# Fitting a minibinder to a cupin domain

Our starting design is a 74-residue minibinder that rests two helices against a cupin type-1 domain-containing protein from leotiomyceta. Every structure and outcome here is a computed estimate, not a measurement.

Target sequence: MVDVKKYRLPPTALVPNSPKPLLYYPAFFKEPDCTPSNVYDVLNSNGWQVRWLTRYGPNQQSHYHSAVHECMVVLSGSAKILFGVADLGGEDSGQEEGGVLLEANAGDVFILPAGLAHKTHDATPPAEVLRLSPGDGHNVSDEEMQAAMGNAQLSGFTMLGAYPRDGSDWDFSVGGDSKGKYDQVWSVPNPENDPVLGKSEGGICGHWH

Starting design: MSEAERLVRRALREGDYRRAIRIMIADLWGDASPEEREIYQRQLRYFEKLRRRDPEAFREIAYVFFRYYLEFKR

Folding the sequences together gives this model.
Amino acid sequence: MVDVKKYRLPPTALVPNSPKPLLYYPAFFKEPDCTPSNVYDVLNSNGWQVRWLTRYGPNQQSHYHSAVHECMVVLSGSAKILFGVADLGGEDSGQEEGGVLLEANAGDVFILPAGLAHKTHDATPPAEVLRLSPGDGHNVSDEEMQAAMGNAQLSGFTMLGAYPRDGSDWDFSVGGDSKGKYDQVWSVPNPENDPVLGKSEGGICGHWH
Amino acid sequence: MSEAERLVRRALREGDYRRAIRIMIADLWGDASPEEREIYQRQLRYFEKLRRRDPEAFREIAYVFFRYYLEFKR
Repeated sequence: MVDVKKYRLPPTALVPNSPKPLLYYPAFFKEPDCTPSNVYDVLNSNGWQVRWLTRYGPNQQSHYHSAVHECMVVLSGSAKILFGVADLGGEDSGQEEGGVLLEANAGDVFILPAGLAHKTHDATPPAEVLRLSPGDGHNVSDEEMQAAMGNAQLSGFTMLGAYPRDGSDWDFSVGGDSKGKYDQVWSVPNPENDPVLGKSEGGICGHWH
Repeated sequence: MSEAERLVRRALREGDYRRAIRIMIADLWGDASPEEREIYQRQLRYFEKLRRRDPEAFREIAYVFFRYYLEFKR
């Protein structure tokens, strides 16, 4: 039985977020199955294309993807992920109030609807950013990505990211970028399958309307 | 149209954006998990700060939140 947590994150002045909930499957992948190759195979079998495998550094800017849904899977380490709020610019380096802060640990799956702001911090063990997959997260063949999954040496807080194969390419949006366009972001169509639960009513198919 | 939606539309017409937001959150609250209720409480604090510091942005977010609310309740 899969433990599915969901969080509906309302819009703010700076980020759209979504009426579709963030879905969080704690410890979905368990040893020995929490490997880049196995996770890649599961996501690919459900029509989700892995686009990057990255070890995280100490800081990340809050951002969202305005035209595409995202799945992130934690492969090693731990961190905190703050969902649903933008960074505040200027002299005050804080964030908008609101959102939800979740602890992310190896085996966790996060499914983010288009528009949902997220920011990783407190990555443990500490490390410099390292890209373990080829390219810049765009224009990488399935064969190259699959080879990178098989060759990866995990350290620090490392996640992979995947997007529906039939969806748009991911963009990098920050607070303010979708002003006046929240309806467009909210209209991004649902994928056919949940990245790990497929057509089960326990995942996207039952929780995204 | 639900009673909550009718009251929200009235509050928006009267320019009572604070009331509109409170009605919407109260309606969403009934179906919310404890974790989601904490999100709504933090969001209410955000809206109160925005209302005081930037009333035009607060008016704009009230209409944005109404569109979100309608999508959520469909």

On the binder's helix 3, E35, E36 and I39 gather around target Y7, while R42 and K49 reach the target loop from E97 to G99. On helix 4, V64, F65 and Y68 cover a patch that includes target P10 and P11. Salt bridges join binder E36, K49 and R67 to target R8, E97 and D183, respectively.

## The nonpolar patch around target L9

Binder I39, on helix 3, sits against target Y7, L9 and V100. What is the likely effect of I39F?

Prediction: likely a large loss in binding. The ring keeps L9 and V100 but trades Y7 for P10, G98 and G99, and binder Q43 loses its hydrogen bond to the target P11 backbone. Phenylalanine seems a poor shape for this space, so I39 stays.

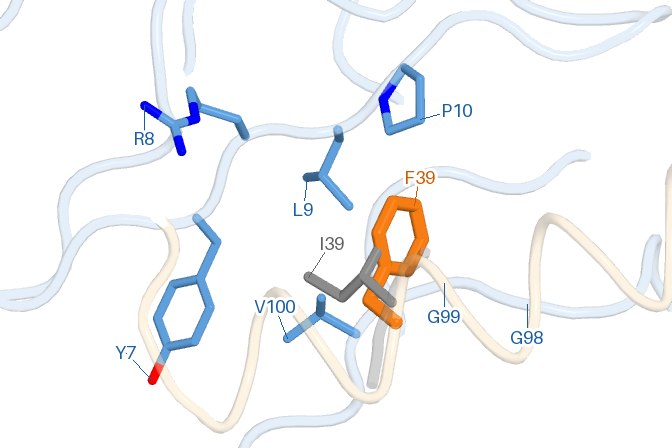
I39F near target Y7, L9, P10 and V100, with the old side chain gray, the new one orange and target residues blue. Only one of the repeated predictions is pictured each time, with dashes for its possible hydrogen bonds; the text goes by what most predictions agree on, which may be fewer bonds.

Binder Y68, on helix 4, touches target L9, P10, P11, S18, P19 and W186. Does Y68I give better predicted affinity than the working design has?

Prediction: no, far poorer affinity is expected. Isoleucine no longer reaches L9 or P10, which suggests that a short, branched side chain cannot span this broad surface. We keep Y68.

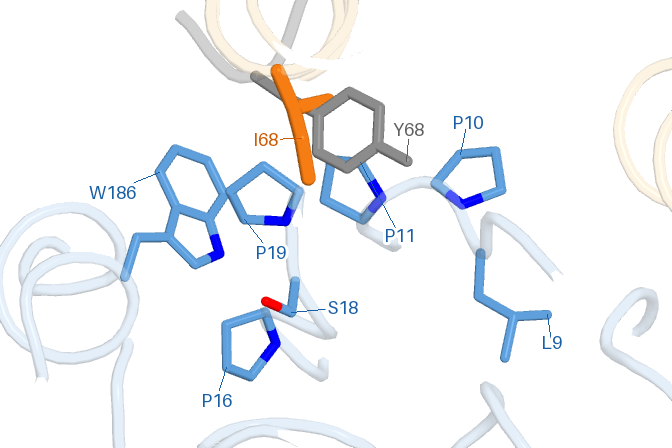
Y68I among target L9, P10, P11, P19 and W186.

## The E97 loop and the end of helix 4

Binder R45, on helix 3, only grazes target E97. Is the R45E variant predicted to improve on the working design?

Prediction: no, the two are roughly equal. Glutamate makes no lasting target contact, so the position probably lies too near the edge for its charge to matter much. R45 remains.

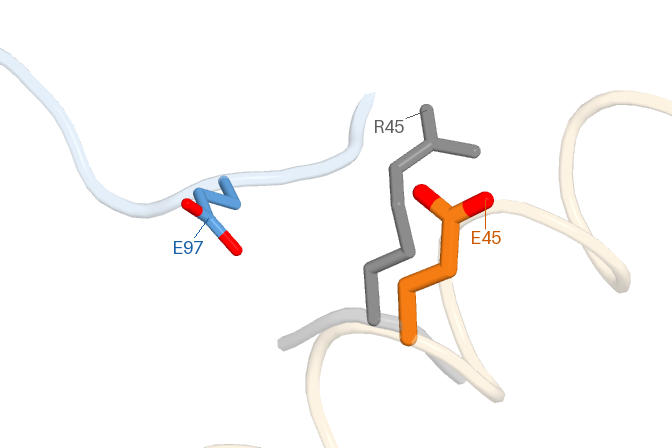
R45E beside target E97.

Binder Y46, on helix 3, brushes target A13, E96 and E97, while Y68 covers the prolines. Should a variant with both Y46A and Y68I keep, gain or lose binding?

Prediction: likely to lose a great deal. The variant cannot be placed reliably on the target, leaving no contacts to interpret, and we set it aside. Y68I is very damaging alone, so this result says little about Y46A.

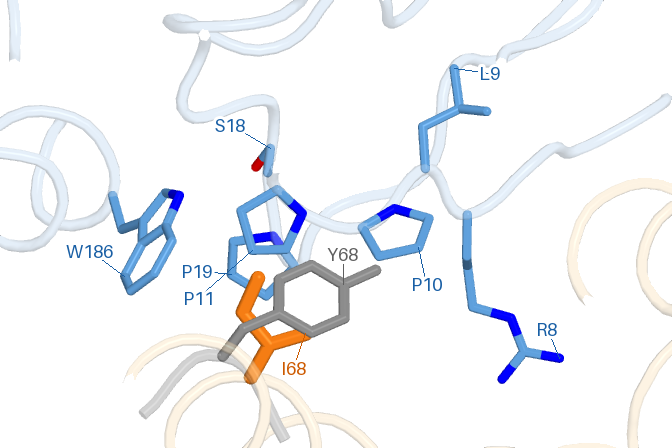
Y68I from the paired variant, with target R8 to P11, P19 and W186.

Binder R42, on helix 3, lies against target G98 and hydrogen-bonds to the G99 backbone. Is the R42Y variant expected to bind the target better or worse than the working design?

Prediction: worse. Tyrosine still meets G98, but the hydrogen bond is gone. Glycines leave their backbone accessible, and arginine's long, flexible hydrogen-bond donor probably suits them better. We retain R42.

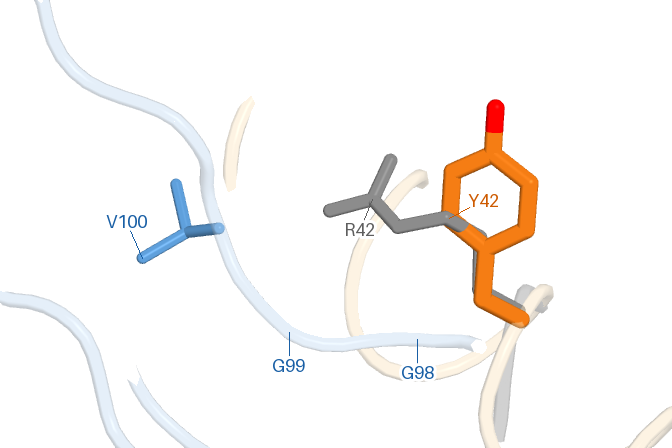
R42Y alongside target G98, G99 and V100.

Binder F72, at the end of helix 4, leans on target R8. If the working design acquires F72D, which way does binding move?

Prediction: sharply downward, most likely, and the change is dropped. Aspartate might seem a natural partner for arginine, yet no dependable arrangement of the complex emerges. Loss of nonpolar surface is a plausible cause, though we have no contacts to confirm it.

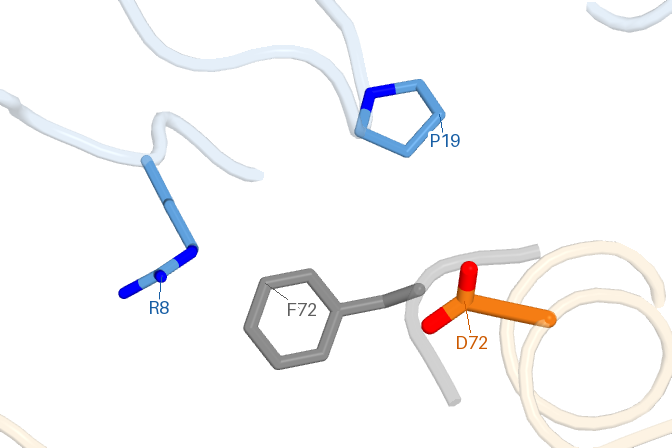
F72D overlaid on the earlier design's pose, near target R8 and P19.

## Around the target's paired prolines

Binder F47, on helix 3, skims target P11, and A57, on helix 4, has no consistent partner. What is the likely effect of F47Y together with A57E?

Prediction: likely a gain in binding. The new Y47 hydrogen-bonds to the P11 backbone, and E57 forms a salt bridge with target K179. Either polar contact could help, and we cannot divide the credit. Both changes enter the working design.

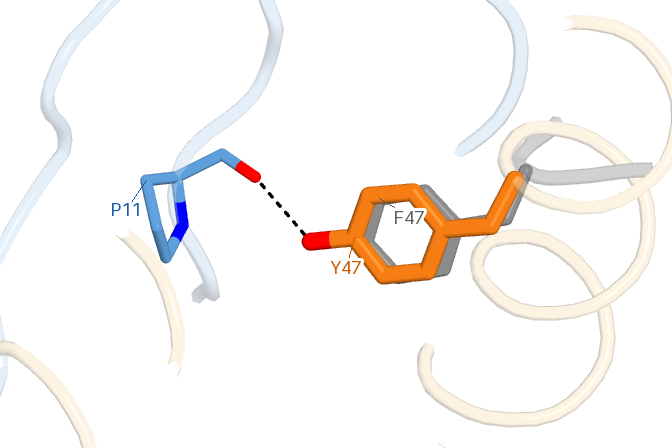
F47Y next to target P11.

Binder Y46 now hydrogen-bonds to the backbone of target A13. Does Y46A alone give better predicted affinity than the working design has?

Prediction: yes, better modelled affinity. Alanine settles against target E97, although the A13 bond disappears, as does binder Q43's bond to target P11. Perhaps shedding bulk lets helix 3 sit more comfortably, but the contacts do not fully explain the gain. We carry Y46A forward.

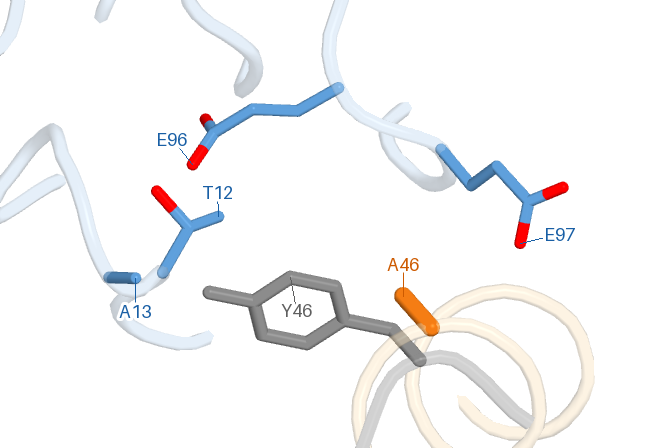
Y46A with target T12, A13, E96 and E97.

On helix 4, binder F65 covers target P10 and P11, and Y68 now supplements its broad contact with a hydrogen bond to the target L9 backbone. Would you expect F65L with Y68H to be an improvement?

Prediction: no, a large step backward. Both positions lose P10, and histidine also gives up L9 and S18. Binder W29 picks up target R8 and P10, and binder D31 pairs with R8, without making up the difference. The smaller side chains probably cover the patch poorly, though neither can be blamed separately. We adopt neither.

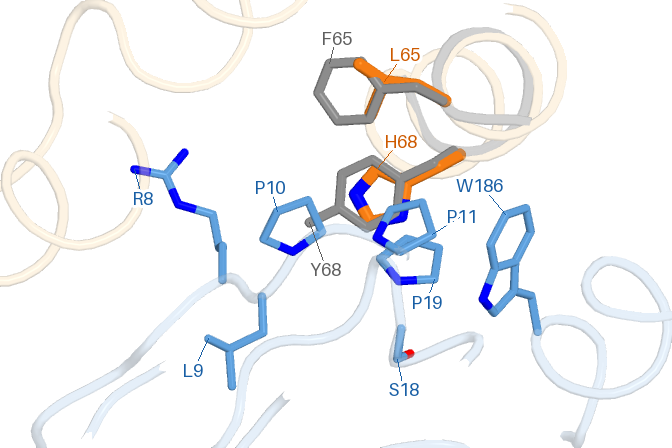
F65L and Y68H around target L9, P10, P11, S18 and W186.

## Along helix 3

Return to binder I39, still against target Y7, L9 and V100. Is the I39L variant expected to keep, gain or lose binding?

Prediction: likely to lose binding. Leucine touches L9 and G99 but misses Y7 and V100. Binder E36 also loses target Y7 and its bond to the R8 backbone, while binder L28 and W29 gain contacts nearby. With both leucine and phenylalanine falling short, isoleucine's particular shape appears to matter, and it stays.

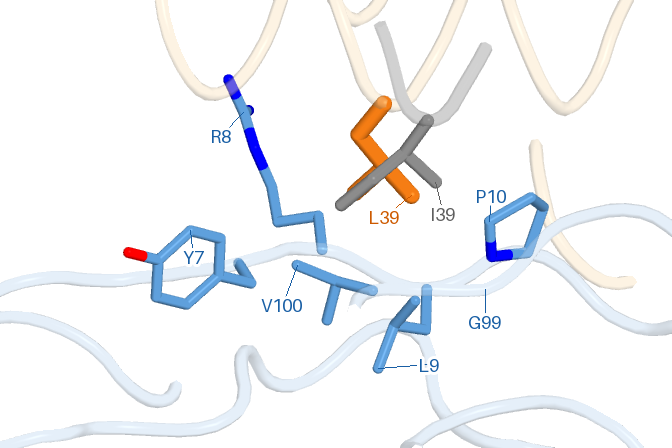
I39L among target Y7, L9, G99 and V100.

Farther along the helix, binder K49 lies against target E97 and forms a salt bridge with it. Would you expect the K49T variant to hold the target more tightly or more loosely than the working design does?

Prediction: neither; computed binding looks about equal. Threonine hydrogen-bonds to E97, binder V64 gains target W186, and binder Y68 bonds to the target S18 backbone. These may offset the lost salt bridge, or it may contribute little anyway. The working design keeps K49.

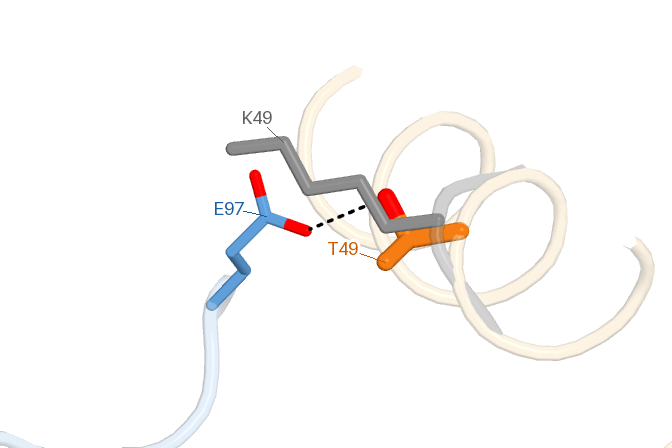
K49T facing target E97.

## The surface from target R8 to P19

Binder F72 still rests on target R8. Suppose the working design takes on F72L: where does binding go?

Prediction: upward, most likely. Leucine keeps R8 and adds target P19, while binder I39, V64 and R67 gain contact with target P10, W186 and D183, respectively. Set beside aspartate, this suggests a nonpolar site where leucine fits more easily than a rigid ring. F72L joins the working design.

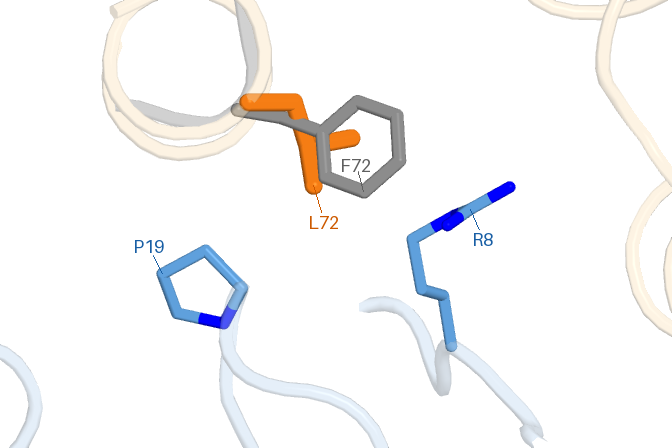
F72L near target R8 and P19.

Binder Y40, on helix 3, makes only glancing contact with target P10. What effect should we expect from Y40F?

Prediction: likely a gain in binding. Without its hydroxyl, the ring rests against P10. Proline pairs well with aromatic rings, and the polar group may have hindered that approach. We keep Y40F.

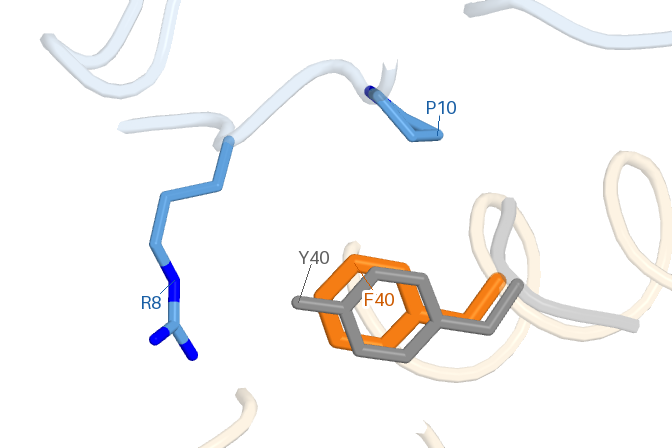
Y40F beside target R8 and P10.

Binder F40 now touches target P10, while Y68 spans the prolines and bonds to the target L9 backbone. Do F40Y and Y68F together give better modelled affinity?

Prediction: no, poorer expected affinity. Y40 has no stable target contact, and F68 keeps tyrosine's neighbors but loses the hydrogen bond. Undoing the previous gain could explain the decline by itself, so the cost of Y68F remains uncertain. Neither change is kept.

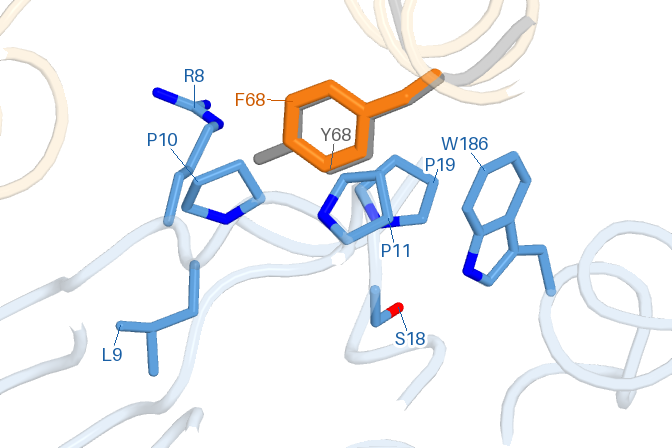
Y68F among target L9, P10, P11, P19 and W186.

Binder Y68 therefore still reaches from target L9 to W186. Is Y68W predicted to improve on the working design?

Prediction: no, roughly equal. Tryptophan preserves the coverage and the L9 bond, adding target R8 and a bond to the S18 backbone. However, binder E36 no longer lies against R8, and I39 loses target P10. Gains and losses may cancel, and Y68 stays.

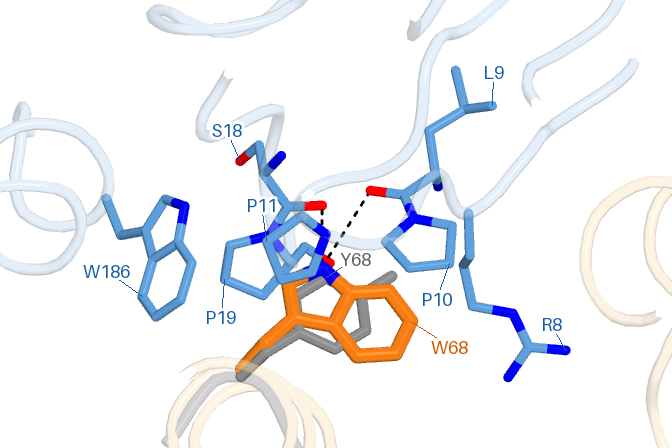
Y68W with target R8 to P11, S18, P19 and W186.

## The whole interface

The best design combines Y40F, Y46A, F47Y, A57E and F72L. It is predicted to bind far better than the start, with a confidently modelled interface.

Final sequence: MSEAERLVRRALREGDYRRAIRIMIADLWGDASPEEREIFQRQLRAYEKLRRRDPEEFREIAYVFFRYYLELKR

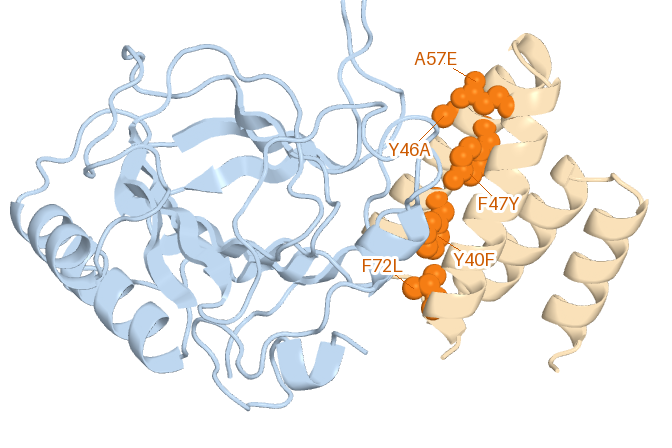
The final complex, with the target pale blue, the binder pale orange and side chains that differ from the start as orange spheres.

What does this target want from a binder? The predictions favor well-fitted nonpolar cover over its L9, P10, P11 and P19. On the binder, that means isoleucine at 39, phenylalanine at 40, leucine at 72, and tyrosine or tryptophan at 68, with V64 and F65 alongside.

Around that center, they favor hydrogen bonds to the target backbone from binder R42 and possibly Y47. The latter arrives together with E57, whose salt bridge is absent from the final model. Binder E36 and R67 keep their salt bridges but are untested. Alanine is preferred to tyrosine at 46, while 45 and 49 tolerate the changes tried.

The predictions argue against leucine or phenylalanine at 39, tyrosine at 42, isoleucine at 68, aspartate at 72, and shrinking 65 and 68 together.